# Designing a minibinder for glucan 1,4-alpha-maltotetraohydrolase

The target is glucan 1,4-alpha-maltotetraohydrolase from *Pseudomonas*.

Target sequence: MLRTYYLLPLGAFLLALLPLANAGQNVQMTYFLNASFTCQNGVTTQGYSVYVVGSHPEVGKWDPANAVLLSPSNYPTWTGQVRFSGVQLDEKVEWKCIIRNEKNPQDVQKWQAGPNNEVILTFSPQAQATATF

Starting minibinder: MILKRDEDEKVTITIALEGENIVIEVDPKKGPLTLRMTIPASQITDEEIMEKAEEMRALHFILTQ

Backbone model:
């Protein structure tokens, strides 16, 4: 019979990075968790692109001026990757797709409708964050 | 400035000088976890840099199984 497992202390994995530091050296150890973001159906007019905006500093803390520009290489599907630092394992990132002016960050033409998207950051596999307009 | 790049089938290891710091990164070819170590260049020798890089490769493998 499977039961709800006890939560492992996620902070214990972060502390596992400390043994690489040696006494007497100013060593800083950090890690990043990468997530792939996809915004589908990002139909834009000239001068506008698709961005990701969300809860964490790496995605702008909900400020469209600091949103992450995506690539239109598979237009109208827009993709990109974001490195997250200072996060814990299984941390949730809230996000949305937006269509925003490339030169005027205050000109947000469209927000993805509905509740915020969520993506969970893990060591493996890479998080795939997909949404559509 | 990148000083050295080494790779195997799972990761790319980059050793760079950024300002006065040596920066070692282990980046997966697939997967989310990147490990980064930063240390002042004046506090580490070339041999110690390579030792740290190999320790980081091993840790990355353990963490991503």
């Amino acid at each position: 019979m499977l039961r709800t497992y006890y939560l492992l202390p996620l902070g214990a994995f972060l502390l596992a990075l400390l043994p690489l530091a040696n006494a007497g050296q100013n060593v800083q150890m950090t890690y990043f968790l990468n997530a792939s973001f996809t915004c589908q159906n990002g139909v834009t007019t000239q001068g506008y692109s698709v961005y990701v905006v969300g809860s964490h500093p790496e995605v702008g803390k909900w400020d469209p001026a600091n949103a992450v520009l995506l690539s239109p290489s598979n237009y109208p599907t827009w993709t990109g990757q974001v490195r997250f630092s200072g996060v814990q394992l299984d941390e949730k990132v809230e996000w949305k797709c937006i269509i925003r002016n490339e030169k005027n960050p205050q000109d947000v033409q469209k927000w993805q409708a509905g509740p915020n998207n969520e993506v969970i950051l893990t060591f493996s596999p890479q998080a795939q964050a997909t949404a559509t307009f | 400035m990148i000083l050295k790049r080494d790779e195997d089938e799972k990761v790319t290891i980059t050793i760079a000088l950024e300002g006065e710091n040596i920066v070692i990164e282990v980046d997966p070819k697939k997967g989310p976890l990147t490990l980064r170590m930063t240390i002042p260049a004046s506090q580490i020798t070339d041999e110690e840099i390579m030792e740290k890089a190999e320790e980081m490769r091993a840790l990355h493998f353990i963490l991503t199984q």

All structures and verdicts here are computed, not measured: a structure prediction model builds each complex, and its scoring of the interface stands in for binding.

## 1. Loop residue 43 and helix residue 59

The starting design is the first incumbent. What happens if it takes Q43F in a loop and L59Y on helix 1?

The design underperforms in silico by a wide margin, and the incumbent stays. In the incumbent, the binder's Gln43 hydrogen-bonds to target Gln25 through its backbone and to the backbone of target Asn26 through its side chain. Leu59 sits lightly by target Ala16, Leu17 and Leu20. The mutant has no dependable predicted placement, so its new contacts cannot be read. Phe43 cannot make the side-chain hydrogen bond, which probably hurts, though the pair was tested together.

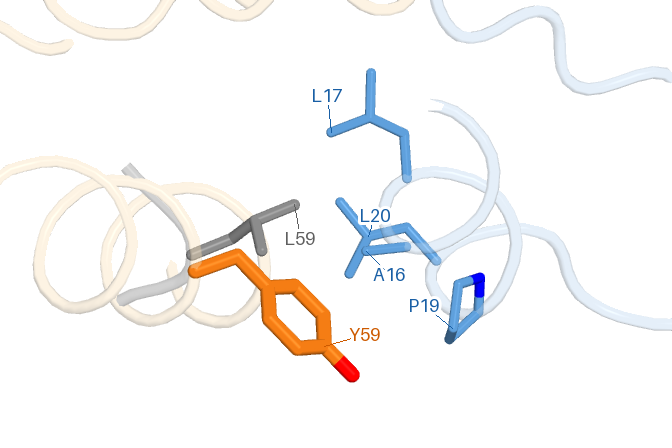
L59Y, with the old side chain gray, the new one orange and target residues Ala16, Leu17, Pro19 and Leu20 blue, the variant being laid onto the earlier design's pose. Throughout, dashed lines are the polar contacts of just the one model drawn; only those that persist from model to model count as bonds in the text.

## 2. Strand residues 25 and 35

How does the incumbent respond to E25R on strand 3 together with L35A on strand 4?

This design is far less likely to bind, by the model, and is dropped. The binder's Glu25 forms a salt bridge with target Arg83, while Leu35 only brushes target Thr30 and Tyr31. Again the model finds no reliable pose for the mutant. Arginine at 25 would set positive charge against positive charge, a likely reason for the fall, though L35A may contribute.

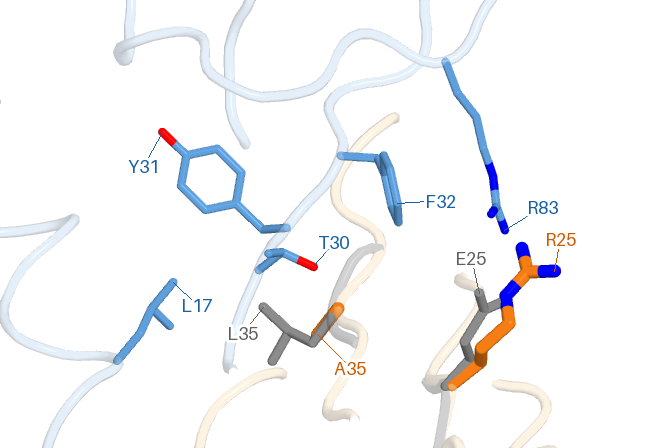
E25R and L35A, laid onto the earlier design's pose, near target residues Leu17, Thr30, Tyr31, Phe32 and Arg83.

## 3. Three positions along strand 4

L33F, R36H and T38L all fall on the binder's strand 4. Is the incumbent better with them?

No: the triple mutant is inferior by the score, and the incumbent is kept. Residues 36 and 38 keep their backbone pairing with target Thr30 and Gln28, and His36 removes a positive charge from near target Arg83. But Phe33 touches only target Phe123, where Leu33 also reached target Tyr31 and Leu33. The larger aromatic side chain may fit this site less well, although three mutations share the result.

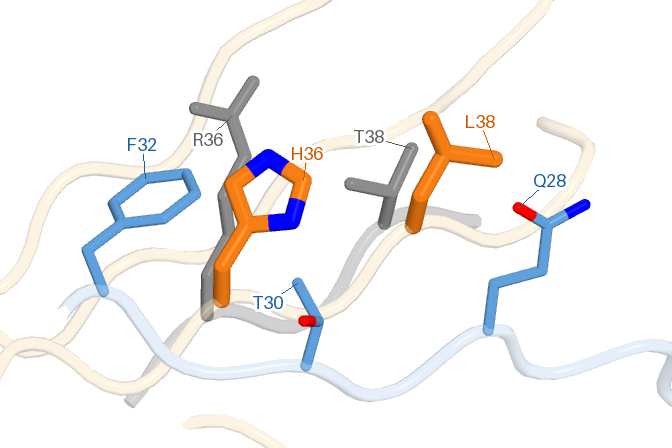
R36H and T38L beside target residues Gln28, Thr30 and Phe32.

## 4. Strand residue 39 and helix residue 63

What should we expect from I39A, near the end of strand 4, combined with L63F, near the end of helix 1?

The pair is predicted to be severely damaging, so neither mutation is carried forward. The binder's Ile39 lies against target Gln25 and Val27, and Leu63 against target Phe123. The mutant complex is not predicted with confidence. Alanine offers much less nonpolar surface than isoleucine, which may weaken that end of the strand; the effect of L63F cannot be separated.

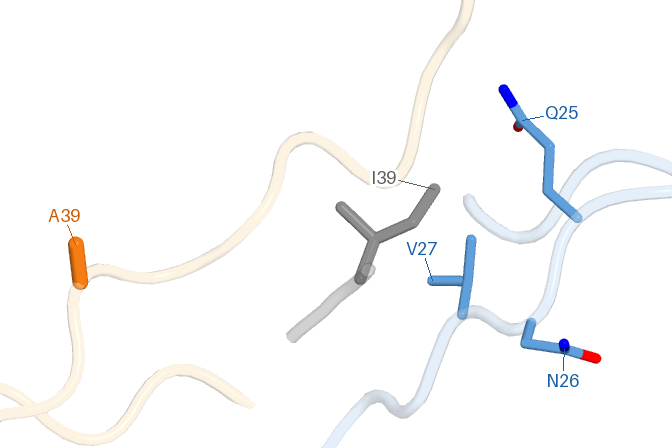
I39A, laid onto the earlier design's pose, near target residues Gln25, Asn26 and Val27.

## 5. Strand residue 11 and loop residue 32

V11I changes strand 2, and P32G changes the loop leading into strand 4. Do they help?

Predicted binding is much weaker, and the incumbent remains. Val11 has no steady contact with the target. Pro32 hydrogen-bonds to target Asn34 through its backbone and covers target Phe123, Ser124, Pro125 and Gln126. No trustworthy pose emerges for the mutant. Losing the proline's nonpolar surface could matter, but this pair alone cannot show that glycine is unsuitable at 32.

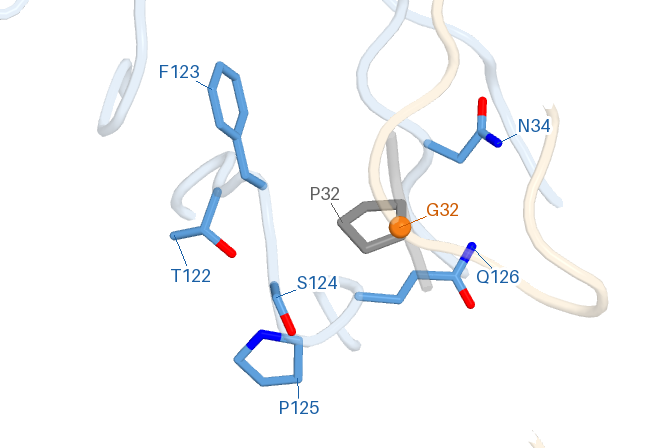
P32G, laid onto the earlier design's pose, near target residues Asn34, Thr122, Phe123, Ser124, Pro125 and Gln126.

## 6. Two positions on helix 1

E48Q and L59Y both sit on helix 1. Can the incumbent absorb them?

The design underperforms in silico, so the incumbent holds. This time the pose is readable. Gln48 loses the faint contact Glu48 had with target Gln25, and Tyr59 only grazes target Leu14, Leu15 and Ala16. The binder's Met37 also loses its contact with target Leu20. Tyrosine's polar hydroxyl may suit these nonpolar neighbors less well than leucine does.

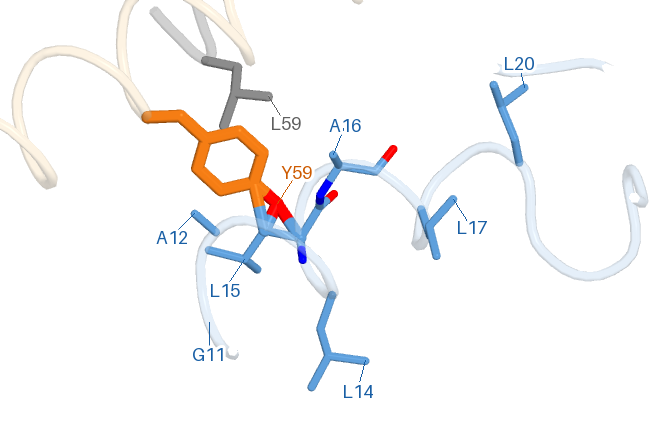
L59Y near target residues Gly11, Ala12, Leu14, Leu15, Ala16, Leu17 and Leu20.

## 7. Loop residues 30 and 32

P32G returns, now paired with K30G in the same loop. How does this version compare?

It outperforms the incumbent in silico and replaces it, carrying both glycines forward. Gly32 keeps its backbone hydrogen bonds to target Asn34 and gains backbone pairing with target Phe123, but gives up the proline's side-chain contacts. Gly30 comes lightly near target Pro125 and Gln126, where Lys30 had no steady contact. Small glycines may let the loop settle closer, but the credit belongs to the pair: P32G fared badly alongside V11I.

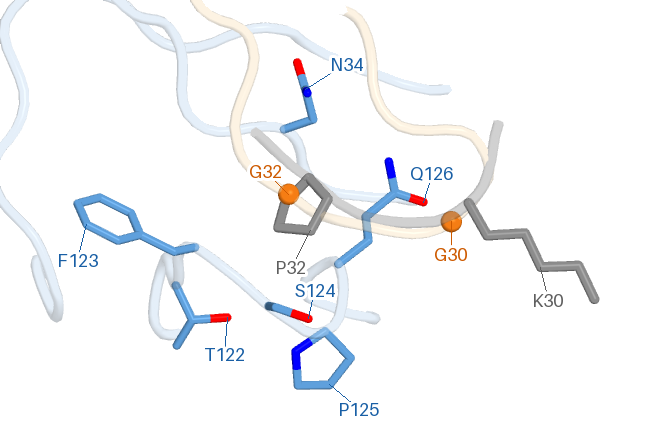
K30G and P32G near target residues Asn34, Thr122, Phe123, Ser124, Pro125 and Gln126.

## 8. Loop residue 31 and strand residue 33

With the two glycines in place, what do G31E and L33I do?

The new design is far inferior by the score, and the incumbent is unchanged. Gly31 sits lightly by target Asn34, Phe123, Pro125 and Gln126. The binder's Leu33 lies against target Tyr31 and Phe123 and pairs with Phe123 through its backbone. The mutant yields no confident arrangement. A charged glutamate beside Phe123 and Pro125 is a plausible problem, but L33I is not cleared of blame.

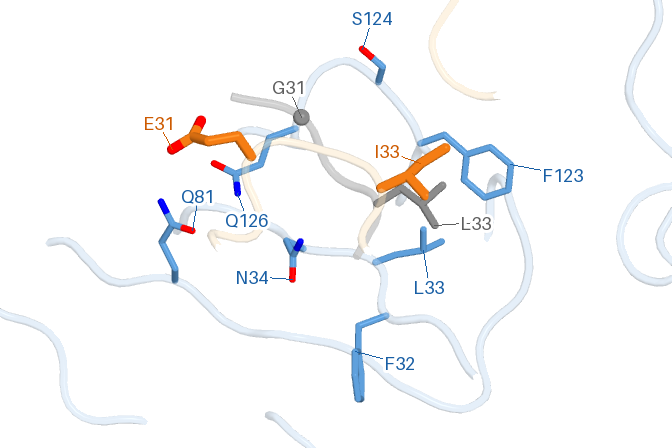
G31E and L33I, laid onto the earlier design's pose, near target residues Phe32, Leu33, Asn34, Gln81, Phe123, Ser124 and Gln126.

## 9. Loop residues 32 and 43

Would G32L and Q43N, in two separate loops, improve the incumbent?

They are predicted to be damaging together, and both are discarded. The binder shifts to a different pose, in which neither Leu32 nor Asn43 has a steady target contact. The backbone bonds of Gly32 to target Asn34 and Phe123 disappear, as do those of Gln43 to target Gln25 and Asn26. Asparagine is shorter than glutamine and may reach less well, but the shift prevents assigning blame.

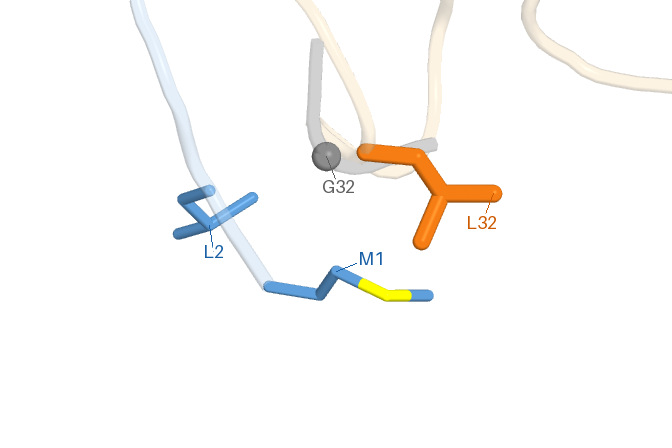
G32L near target residues Met1 and Leu2, with the earlier binder laid onto the new pose.

## 10. Strand residue 33 and loop residue 43

What about L33T on strand 4 with Q43M in the loop?

Predicted binding is weaker, and the incumbent stays. The pose changes again: Thr33 now lies against target Tyr5 instead of Tyr31 and Phe123, and Met43 has no steady contact. Both swaps reverse the polarity of the side chain, nonpolar to polar at 33 and polar to nonpolar at 43, which probably suits neither site.

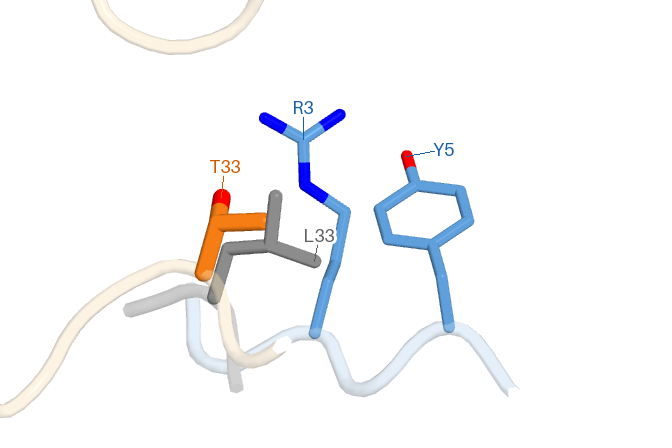
L33T near target residues Arg3 and Tyr5, with the earlier binder laid onto the new pose.

## 11. Strand residue 35 and helix residues 52 and 55

L35A reappears, with K52E and E55L on helix 1. Does the new company change its fortunes?

The triple mutant is far less likely to bind, by the model, and does not advance. Ala35 actually lies against target Tyr31. Glu52 rests against target Leu20 but loses the hydrogen bond Lys52 made to that residue's backbone, and Leu55 loses Glu55's contact with Leu20. The charge reversal at 52 may contribute, yet these modest changes do not fully explain so large a drop.

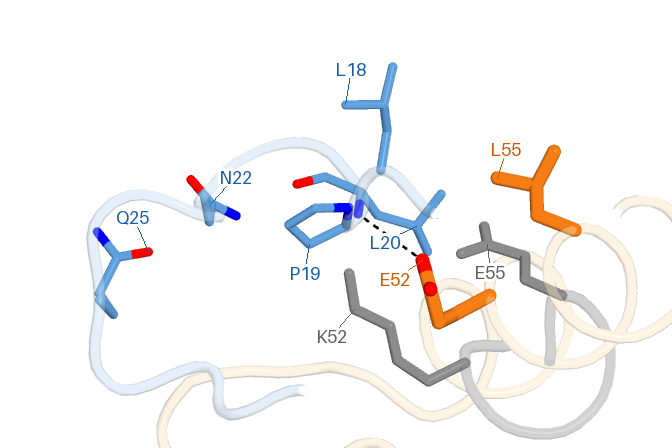
K52E and E55L near target residues Leu18, Pro19, Leu20, Asn22 and Gln25.

## 12. Strand residues 33 and 36

Can strand 4 accept L33A and R36E at once?

The pair is predicted to be tolerated, scoring about level with the incumbent, which is retained. Ala33 keeps its backbone pairing and side-chain contact with target Phe123 but loses target Tyr31. Glu36 preserves Arg36's backbone pairing with target Thr30 and its contacts with Thr30 and Phe32. Removing a positive charge near target Arg83 may offset the smaller side chain at 33, though the two effects were not separated.

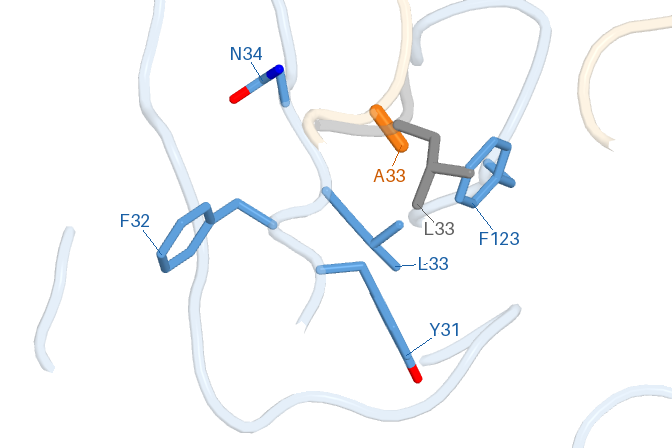
L33A near target residues Tyr31, Phe32, Leu33, Asn34 and Phe123.

## 13. Loop residue 31 and helix residue 59

G31A and L59M look like modest substitutions. Are they modest in effect?

By the score this design is far inferior, so the incumbent keeps its place. The binder adopts another pose, and neither Ala31 nor Met59 has a steady target contact. Leu59 had been resting against target Ala16, Leu17 and Leu20. Both new side chains are nonpolar, so simple chemistry does not explain the collapse, and the contacts do not reveal which mutation matters more.

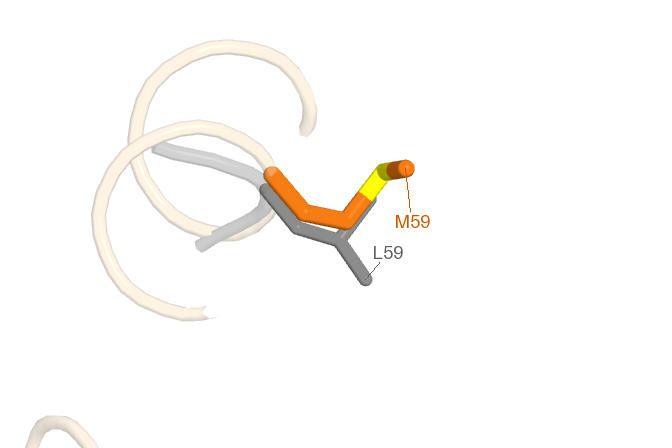
L59M, with the earlier binder laid onto the new pose and no target residue close enough to be drawn.

## 14. Strand residue 4, loop residue 31 and helix residue 58

K4F, G31P and A58E are spread across strand 1, the loop and helix 1. What do they do together?

The design is predicted to be advantageous and becomes the incumbent with all three mutations. Pro31 lies against target Ala35, Ser36, Pro125 and Ala127, where Gly31 made only light contacts. Gly30 gains a backbone hydrogen bond to target Gln81, and Gln43 one to target Asn26, while Gly32 loses its pairing with Phe123. Proline's nonpolar surface probably suits this patch, but Phe4 and Glu58, which have no steady target contact, may also play a part.

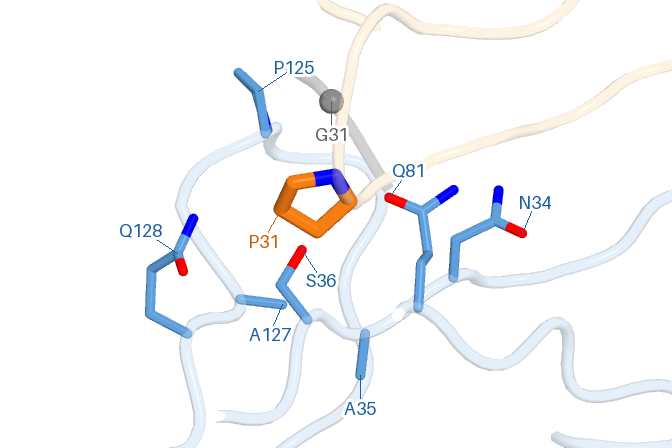
G31P near target residues Asn34, Ala35, Ser36, Gln81, Pro125, Ala127 and Gln128, with the earlier binder laid onto the new pose.

## 15. Loop residue 44 and helix residue 46

Next come I44V in the loop and D46E at the start of helix 1. Do such conservative swaps register?

Yes: predicted binding is stronger, and both mutations join the incumbent. Val44 stays lightly beside target Gln25, as Ile44 did, and residue 46 has no steady contact before or after. Elsewhere, the binder's Met37 gains contact with target Leu20, and Lys52 a hydrogen bond to target Gln25. How the mutations would bring about those gains is not clear from the contacts.

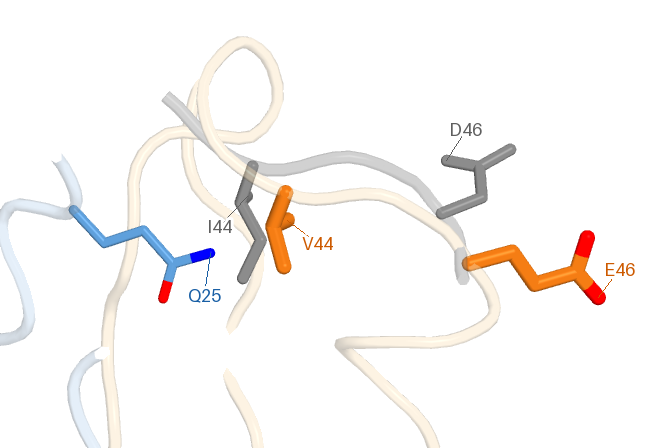
I44V and D46E near target residue Gln25.

## 16. Strand residue 38 and helix residue 64

Does the incumbent notice T38V on strand 4 and T64S near the end of helix 1?

Hardly: the change is predicted to be neutral, and the incumbent is not replaced. Val38 keeps the backbone pairing with target Gln28. Ser64 trades Thr64's side-chain contact with target Phe123 for a hydrogen bond to that residue's backbone. The preserved pairing and continued contact with Phe123 may explain why so little changes.

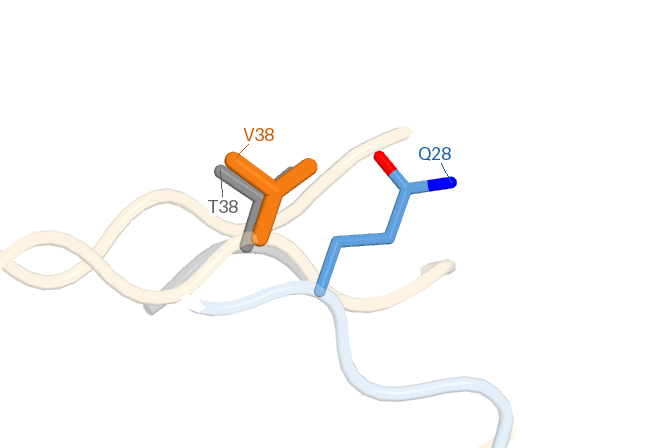
T38V beside target residue Gln28.

## 17. Strand residue 25 and helix residue 61

E25R gets another test, this time with F61I on helix 1. What follows?

The design is predicted to be highly damaging, and the incumbent survives. The pose changes, the salt bridge from Glu25 to target Arg83 is gone, and Arg25 merely grazes target Phe32. Residue 61 has no steady target contact either way. As before, like charges at 25 and target Arg83 are the likeliest trouble.

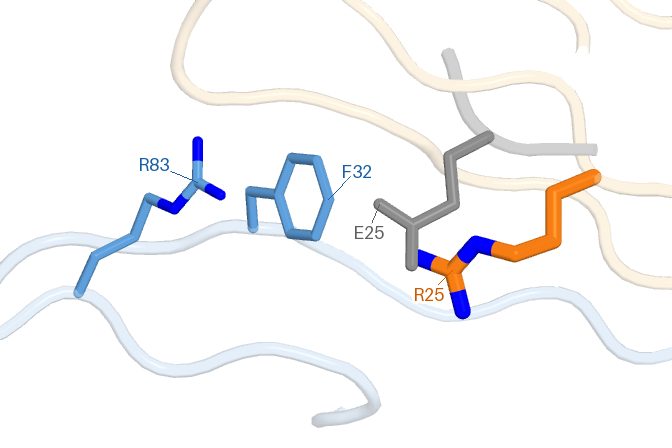
E25R near target residues Phe32 and Arg83.

## The best design and what this target wants

The overall best is the design that added I44V and D46E to K4F, K30G, G31P, P32G and A58E. It is predicted to be a far stronger binder than the start.

Final minibinder: MILFRDEDEKVTITIALEGENIVIEVDPKGPGLTLRMTIPASQVTEEEIMEKAEEMRELHFILTQ

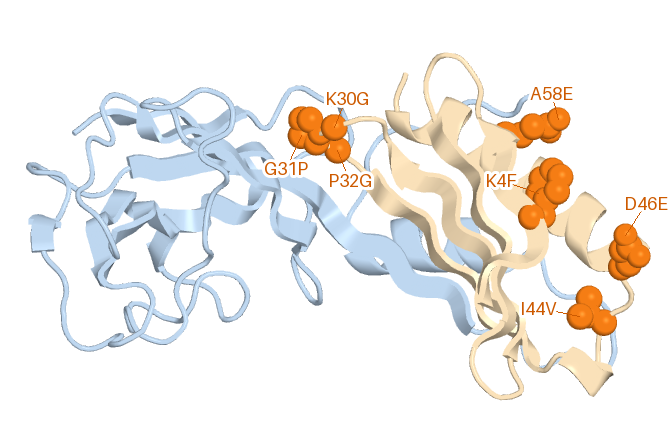
The whole final complex, with the target pale blue, the binder pale orange and the side chains that differ from the start as orange spheres.

The predictions favor a binder strand that pairs, backbone to backbone, with target residues 28 to 32. Binder positions 34, 36 and 38 carry that pairing. Position 38 seems to accept threonine or valine; 36 matters less for its side chain, since glutamate held level in a pair.

Near target Arg83, they favor acidic residues at 25 and 27. Arginine at 25 fell far behind in both pairs tried.

Position 33 favors leucine against target Tyr31 and Phe123. Phenylalanine, isoleucine and threonine all appeared in losing combinations, while alanine held level beside R36E. Ile39 also looks worth keeping, on the thinner evidence of one losing pair.

In the loop, glycine at 30 and 32 with proline at 31 is the favored set, tested only in combinations. Glutamate and alanine at 31 both accompanied large losses.

Gln43 appears valuable for its hydrogen bonds to target Gln25 and Asn26: phenylalanine, asparagine and methionine there all came with losses. On the helix, the predictions favor leucine at 59 over tyrosine or methionine, and lysine at 52 near target Leu20 and Gln25. They advise against misplaced charge, lost nonpolar contact and broken polar contacts, with the caution that most mutations were never tested alone.